# Swapping side chains on a minibinder for a MoaD/ThiS family protein

The surface covered by this binder, on a MoaD/ThiS family protein from Myxococcia, consists mostly of loops. It brings together a proline-rich stretch, an exposed phenylalanine, a helix bearing a glutamine, and a final strand that runs into a nonpolar tail ending in two glycines.

Target sequence: MPTVLIPPPYRGPTQGTGEVEVEGGDVLGSLEDVDRKFPGFLAQVVNEDGAVLPFVKLFKNGDQLDVAEALRTPVGGDDEIEVLAAIAGG

Starting binder, 71 residues in three helices: SREELQEALGKLIDEAATQRDEEAFEKALEKAKEDFKKLMEKQGVPEDEIEKEAPQFGPLIKNNRKIFLAQ

This is the structural model for those sequences.
Amino acid sequence: MPTVLIPPPYRGPTQGTGEVEVEGGDVLGSLEDVDRKFPGFLAQVVNEDGAVLPFVKLFKNGDQLDVAEALRTPVGGDDEIEVLAAIAGG
Amino acid sequence: SREELQEALGKLIDEAATQRDEEAFEKALEKAKEDFKKLMEKQGVPEDEIEKEAPQFGPLIKNNRKIFLAQ
Repeated sequence: MPTVLIPPPYRGPTQGTGEVEVEGGDVLGSLEDVDRKFPGFLAQVVNEDGAVLPFVKLFKNGDQLDVAEALRTPVGGDDEIEVLAAIAGG
Repeated sequence: SREELQEALGKLIDEAATQRDEEAFEKALEKAKEDFKKLMEKQGVPEDEIEKEAPQFGPLIKNNRKIFLAQ
């Protein structure tokens, strides 16, 4: 099953849980699966218009996803979706 | 490292978000915002990028606090 990796800044809603198994489908569906288990999580990542918040960076299997396409990226198998609080590298 | 940065950010959020008293929260929120900027500067993040990111840090703390208080 795919998993969502949740770093400390976003673990308030997950009550400290850093890994959540999800059904997936795509990245948005994976994040929604987390929110279903831990209400309040999705609001930290996606705004009311369905866009990824600028503070958030998303990764699939260690590769950073392009913000314009991130949420629609397919997720399945043993994929790991990592959510990180945004830090620009230069 | 990236991992150390995420841990540091989490600590800043938790220190403020777990303040139940409103006055203590307001003080902790302002301190956390200041500490966020210092942390980003230490990481070598350009000032213009810090200014883009800083407005979102406060709401993140408030969302975490809202969930904390609901427990």

Nobody measured binding here, and every structure and outcome is a computational prediction.

At the start, the binder's first helix lay against target P7, P9, L84 and A85. Its second helix reached target F55 and I87, and its third ran from target F55 past Q44 to P13. A script made each variant from the best design so far, called the reference.

## T to S at position 18, Q to S at position 43

Neither binder T18, in the first helix, nor Q43, in the second, had a steady contact with the target. The call for this pair was that predicted binding stayed about flat, so the reference stood. Binder S18 made no lasting contact and S43 only grazed target A88, which suggests there was little to gain or lose.

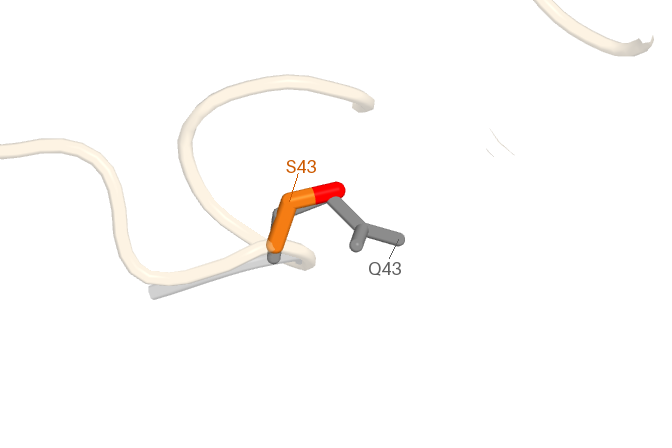
Q to S at binder position 43, with the old side chain gray and the new one orange; target residues, blue in close-ups, are too distant to appear here. Only one of the repeated predictions is pictured each time, with dashes for its possible hydrogen bonds; a bond that most other predictions lack is treated as absent in the text.

## Q to Y at position 6, F to V at position 57

Binder Q6 rested against target P7, L84 and A85 and hydrogen-bonded to the A85 backbone, while binder F57, in the third helix, touched target F55. Predicted affinity was lower than the reference's, and both swaps were dropped. The variant could not be placed confidently on the target. A tyrosine ring may not replace glutamine's amide, and valine offers less surface than phenylalanine, so either swap could be responsible.

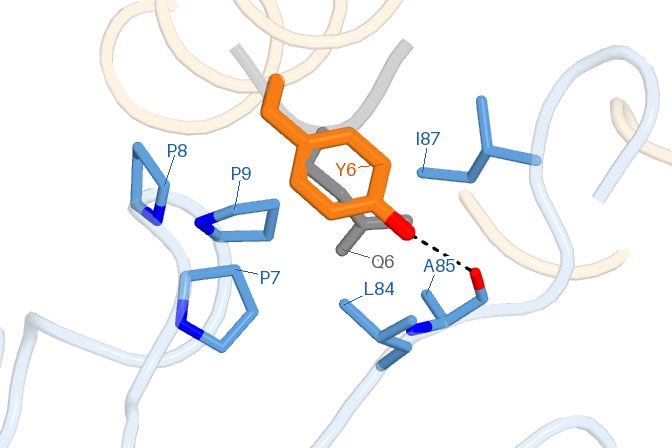
Q to Y at binder position 6, with target P7, P8, P9, L84, A85 and I87.

## I to V at position 67

Binder I67, late in the third helix, lay against target P13 and G40. The computed verdict was neutral for binding, and isoleucine stayed. Valine, one carbon smaller, kept target P13 but lost G40, so that extra reach apparently mattered little.

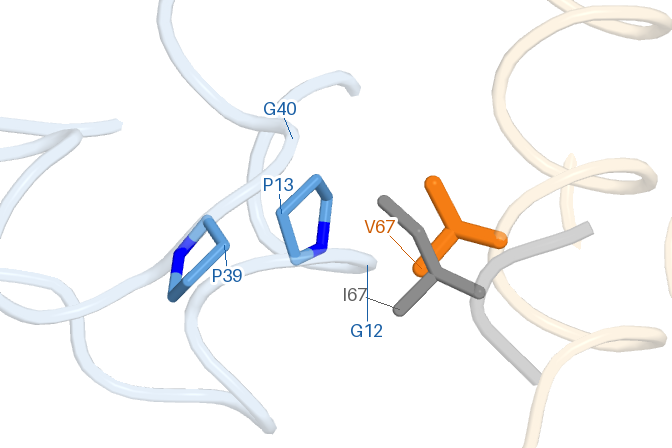
I to V at binder position 67, with target G12, P13, P39 and G40.

## Q to V at position 6, N to M at position 64

Binder Q6 hydrogen-bonded to the backbone of target A85, and binder N64, in the third helix, to target Q44 and the G12 backbone. This variant gave a large predicted loss of affinity and was discarded. No reliable bound arrangement emerged. Neither new side chain can make those hydrogen bonds, so the binder plausibly lost polar anchors on two helices at once.

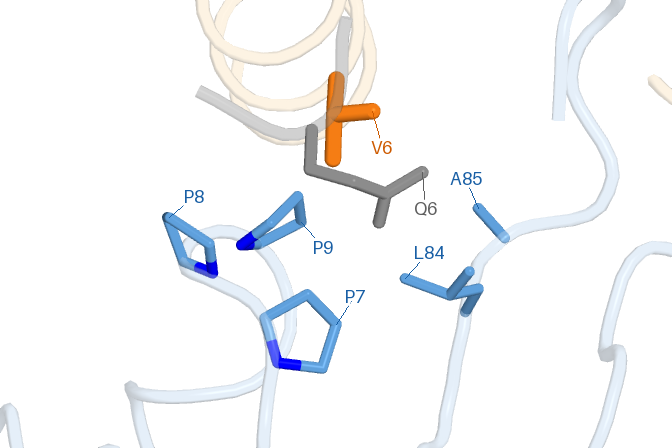
Q to V at binder position 6, with target P7, P8, P9, L84 and A85.

## L to A at position 5, E to F at position 53

Binder L5, in the first helix, had no steady partner, while E53, in the third, leaned on target F55. Following these swaps, the complex showed improved predicted binding, and the variant became the reference.

Binder F53 met target P54, F55 and A86, and binder A5 touched target I87. Elsewhere, binder L9 and M40 picked up target F55 as binder F57 let it go, and binder Q43 reached target I87. An aromatic ring probably suits this nonpolar patch better than a carboxylate, and alanine may have made room for the tail, but their contributions could not be separated.

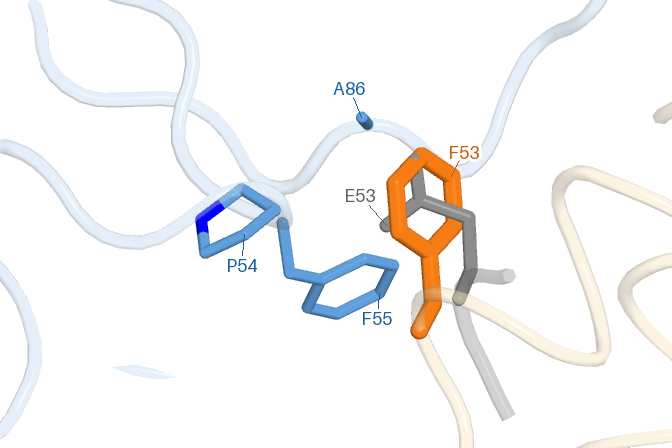
E to F at binder position 53, with target P54, F55 and A86.

## R to N at position 2

Binder R2, at the start of the first helix, rested on target L84. Engineered into the reference, this swap tightened predicted binding and was kept. Asparagine only brushed target L84, I87 and A88, while binder V45 gained a contact with target A88. A shorter side chain may have let the tail settle, though such light contacts do not fully explain the gain.

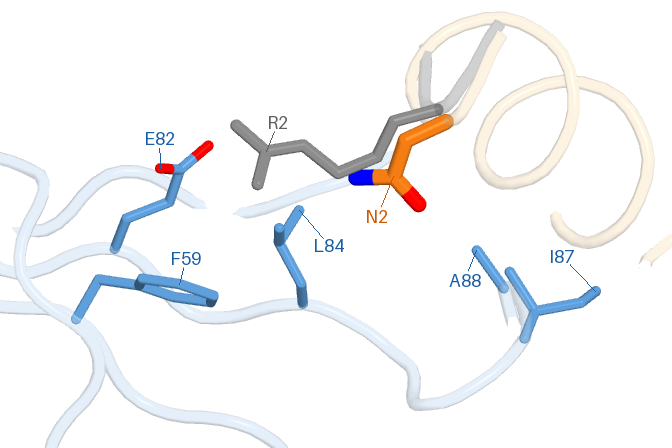
R to N at binder position 2, with target F59, E82, L84, I87 and A88.

## N to L at position 63, N to Q at position 64

By now binder N63 only skimmed target P13, G40 and Q44, while binder N64 still hydrogen-bonded to target Q44 and the G12 backbone. The call here was that predicted binding went up, and both swaps entered the reference.

Binder L63 settled against target A43 and Q44. Binder Q64 kept the bond to target Q44, formed one to the P9 backbone, and lay against G12 and P13. The pair likely helped by adding packing while preserving a polar link between two parts of the target.

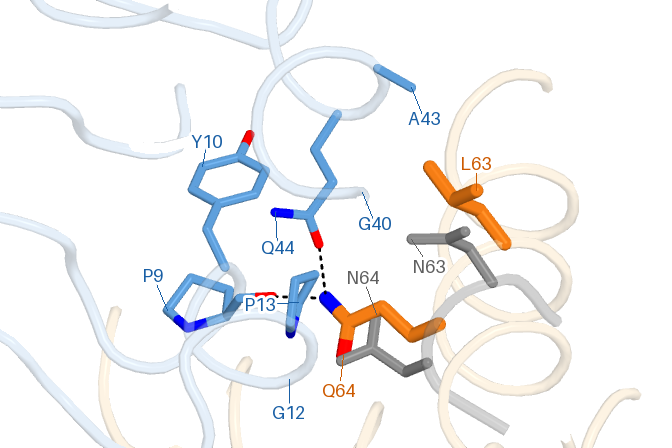
N to L at binder position 63 and N to Q at 64, with target P9, G12, P13, A43 and Q44 among the residues drawn.

## Q to E at position 6

Binder Q6 touched target P7, L84, A85 and I87 and retained its bond to the A85 backbone. Against the reference, modelled affinity was lower, so glutamine stayed. Glutamate also bonded to the target A85 backbone, but its packing shifted to P8, P9 and A88, and binder N2 moved against target A88. Since the two side chains are nearly the same shape, the likely cost was putting a charge in largely nonpolar surroundings.

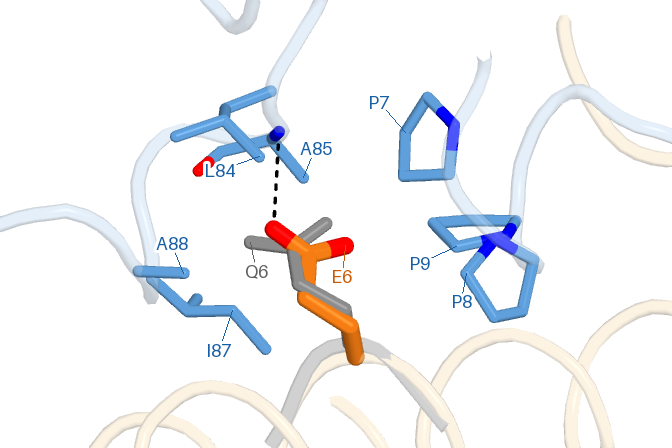
Q to E at binder position 6, with target P7, P8, P9, L84, A85, I87 and A88.

## Q to M at position 56

Binder Q56, in the third helix, touched target P54 and hydrogen-bonded to the F55 backbone. The predicted verdict on this change was neutral, leaving the reference as it was. Methionine spread across target L53, P54 and F55, and the added packing may have roughly repaid the lost hydrogen bond.

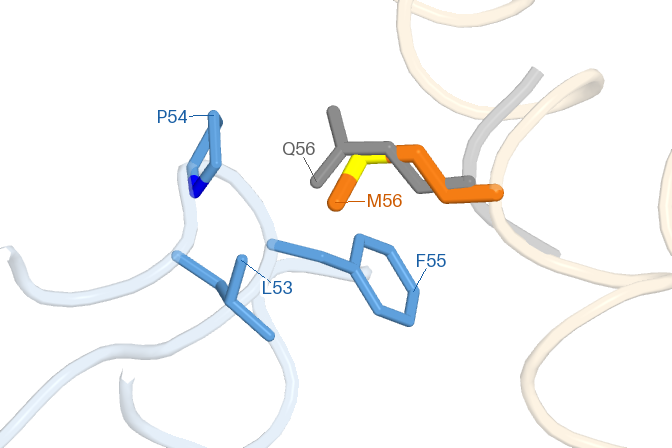
Q to M at binder position 56, with target L53, P54 and F55.

## N to Q at position 2, L to Y at position 60

Binder N2 lightly touched target L84 and I87, while binder L60, midway along the third helix, sat against target Y10 and Q44. The result was a large predicted affinity loss, and neither swap was kept. The binder's placement became uncertain. Tyrosine may have been too bulky for leucine's space, though an effect from position 2 cannot be excluded.

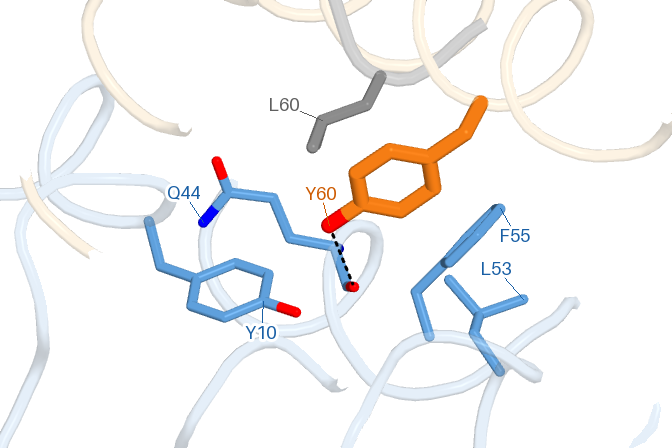
L to Y at binder position 60, with target Y10, Q44, L53 and F55.

## E to M at position 7, L to Y at position 9

In the first helix, binder E7 grazed target P8, and binder L9 nestled among target P9, F55 and I87. After these swaps, the modelled complex showed severely impaired binding, and the reference stood. There was no dependable structure to inspect. Leucine had bridged three separate stretches of the target, a junction that might not accommodate a larger ring with a hydroxyl, but that swap was not tested alone.

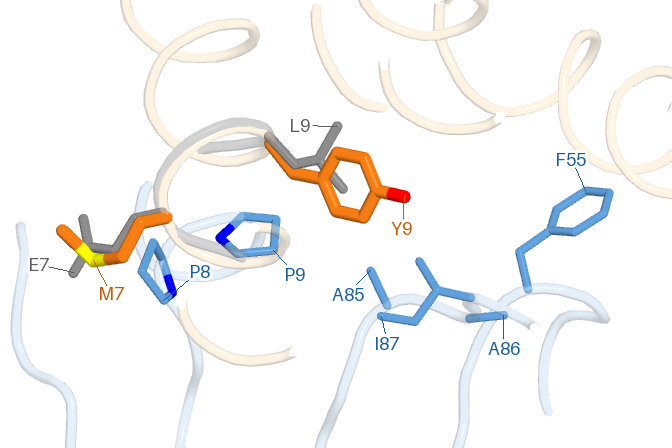
E to M at binder position 7 and L to Y at 9, with target P8, P9, F55, A85, A86 and I87.

## Q to H at position 43, L to V at position 63

Binder Q43 made glancing contact with target I87 and A88, and binder L63 pressed on target A43 and Q44. Built into the reference, these swaps greatly loosened predicted binding and were rejected. Histidine met target A88, but valine scarcely reached target Q44. Binder L9 also lost target I87, and binder Q64 lost target P13. Valine's shorter reach and poorer fit in helices may have contributed, as may a tail displaced by histidine.

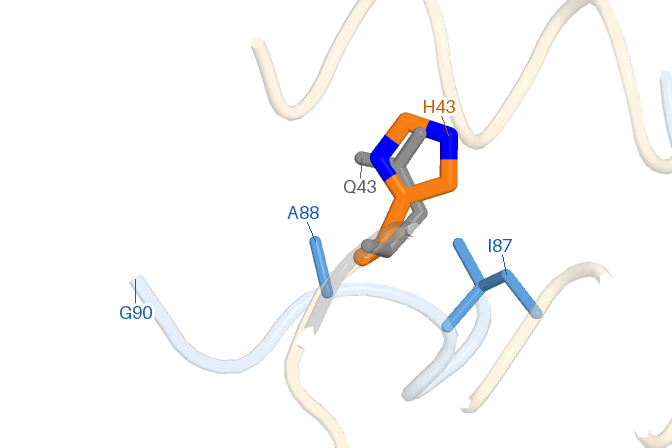
Q to H at binder position 43, with target I87, A88 and G90.

## F to L at position 53, L to S at position 63

Binder F53 lay on target F55 and A86, and binder L63 on target A43 and Q44. The call was that predicted binding went down, so both original residues stayed. The new leucine touched target P54 and F55 but missed A86. Serine hydrogen-bonded to target Q44, while binder Q64 lost its own bond to that residue. The variant seems to have exchanged one hydrogen bond for another while giving up nonpolar surface.

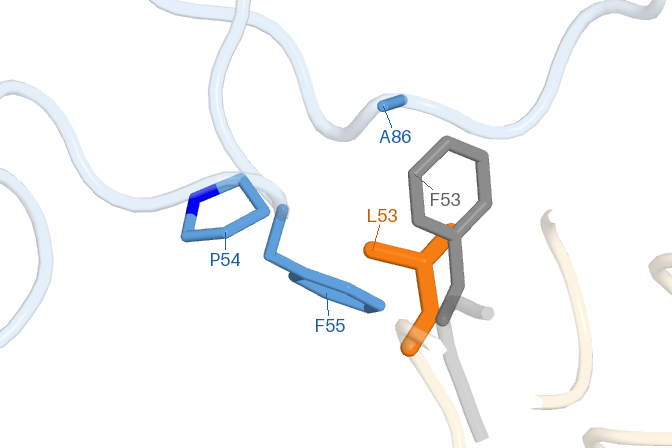
F to L at binder position 53, with target P54, F55 and A86.

## F to E at position 36

Binder F36, in the second helix, met target F55. Computed affinity was far lower than the reference's, and the swap was discarded. The prediction did not settle on a trustworthy complex. Glutamate probably replaced an aromatic contact with a poorly solvated charge, and it may also have disturbed packing between the binder's own helices.

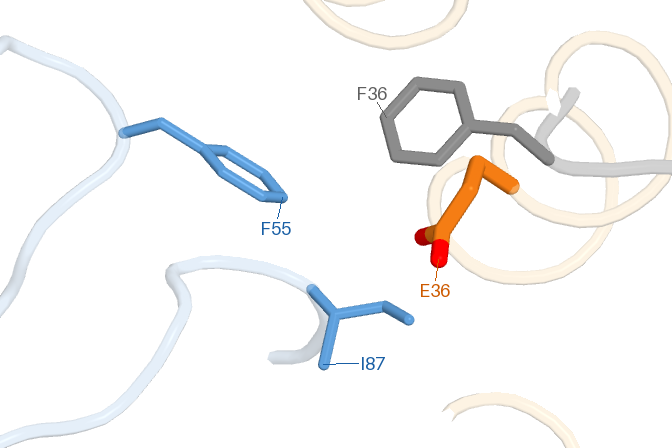
F to E at binder position 36, with the variant laid onto the earlier design's pose beside target F55 and I87.

## N to R at position 2, L to Q at position 9

Binder N2 brushed target L84 and I87, while binder L9 contacted target P9, F55 and I87. This variant brought a steep loss in predicted affinity and was not kept.

Arginine formed a salt bridge with target E82 and touched L84 and A88. Glutamine kept target P9 and I87 and bonded to the I87 backbone, but lost F55, while binder F36 gained target I87. Arginine had already fared worse than asparagine here, and a polar group at position 9 likely added to the cost. New polar bonds do not necessarily repay the removal of water from the groups that form them.

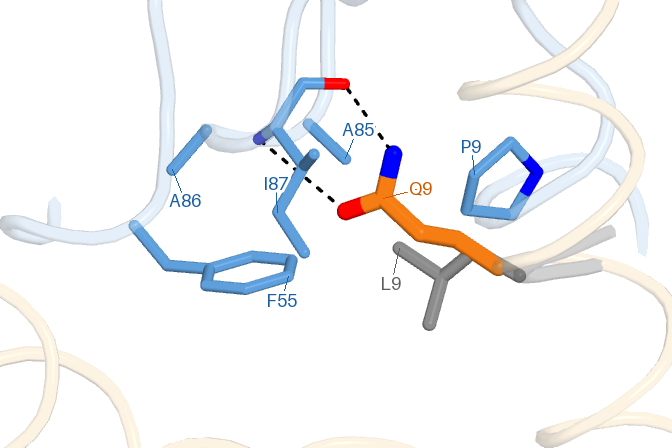
L to Q at binder position 9, with target P9, F55, A85, A86 and I87.

## F to N at position 53, L to V at position 63

Binder F53 covered target F55 and A86, and binder L63 covered target A43 and Q44. With both replaced, the complex showed much poorer predicted binding, and the reference held. Asparagine retained only target F55, and valine just skimmed target A43 and Q44. Binder L60 gained target F55, but binder Q64 again lost target P13. Thinner packing at two points along the third helix is a plausible cause.

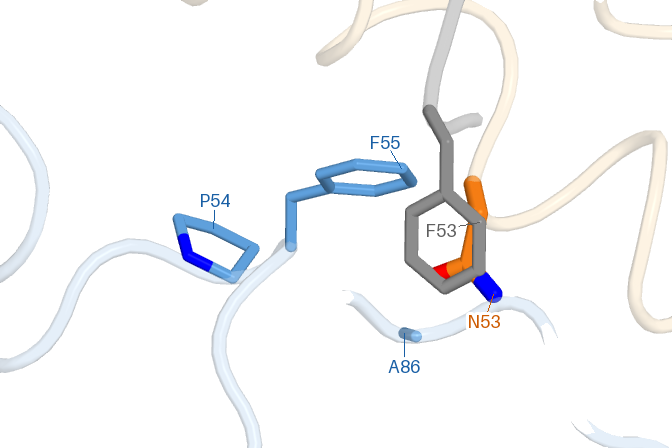
F to N at binder position 53, with target P54, F55 and A86.

## E to Q at position 26, R to H at position 65

Neither binder E26, in the second helix, nor R65, in the third, touched the target consistently. Introduced into the reference, the pair tightened predicted binding and was carried forward. Neither new residue made a steady target contact, so the contacts leave this gain unexplained.

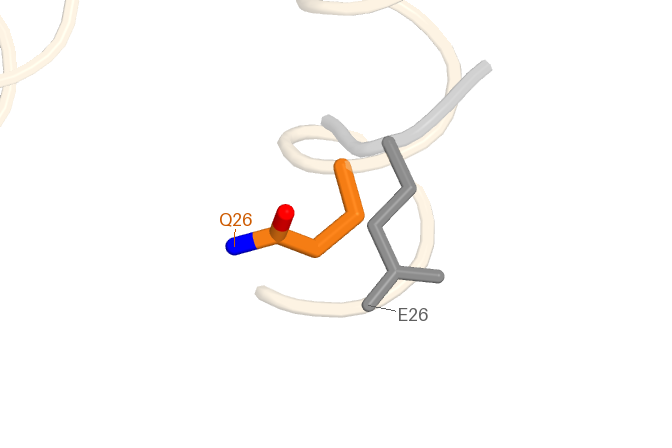
E to Q at binder position 26, with no target residue near enough to draw.

## What this target wants from a binder

That last variant was the best overall, with far better predicted binding than the start and a confidently modelled interface. It carried the new binder residues N2, A5, Q26, F53, L63, Q64 and H65.

Final sequence: SNEEAQEALGKLIDEAATQRDEEAFQKALEKAKEDFKKLMEKQGVPEDEIEKFAPQFGPLIKLQHKIFLAQ

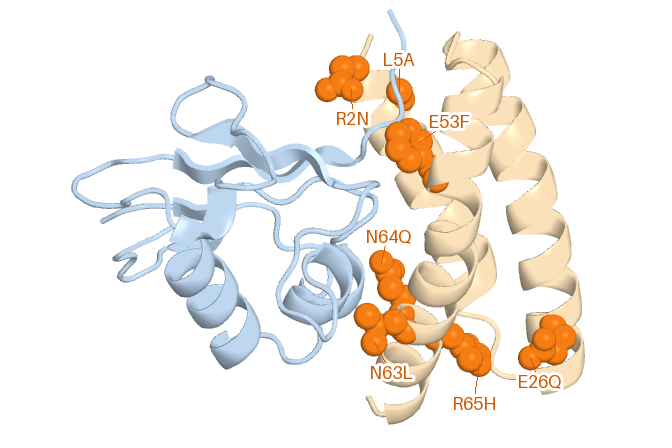
The final complex, with the target pale blue, the binder pale orange and the side chains that differ from the start as orange spheres.

The predictions favored a nonpolar cluster around target F55 and I87, built from binder L9, F36, M40 and F53, with a small A5 beside the tail. They also favored leucines at binder positions 60 and 63, against target Y10, A43 and Q44. Much of this evidence came from paired swaps, so individual preferences remain inferences.

For polar anchors, they favored neutral amides: binder Q6 bonded to the target A85 backbone, and binder Q64 linked target Q44 with the P9 backbone. Asparagine was preferred to arginine at binder position 2, while position 56 tolerated methionine and 67 tolerated valine.

The clearest thing to avoid was glutamate at binder position 6 or 36, each of which weakened predicted binding on its own. The predictions also disfavored variants containing tyrosine at 6, 9 or 60, glutamine at 9, nonpolar replacements for both amide anchors, or smaller side chains in place of binder F53 and L63.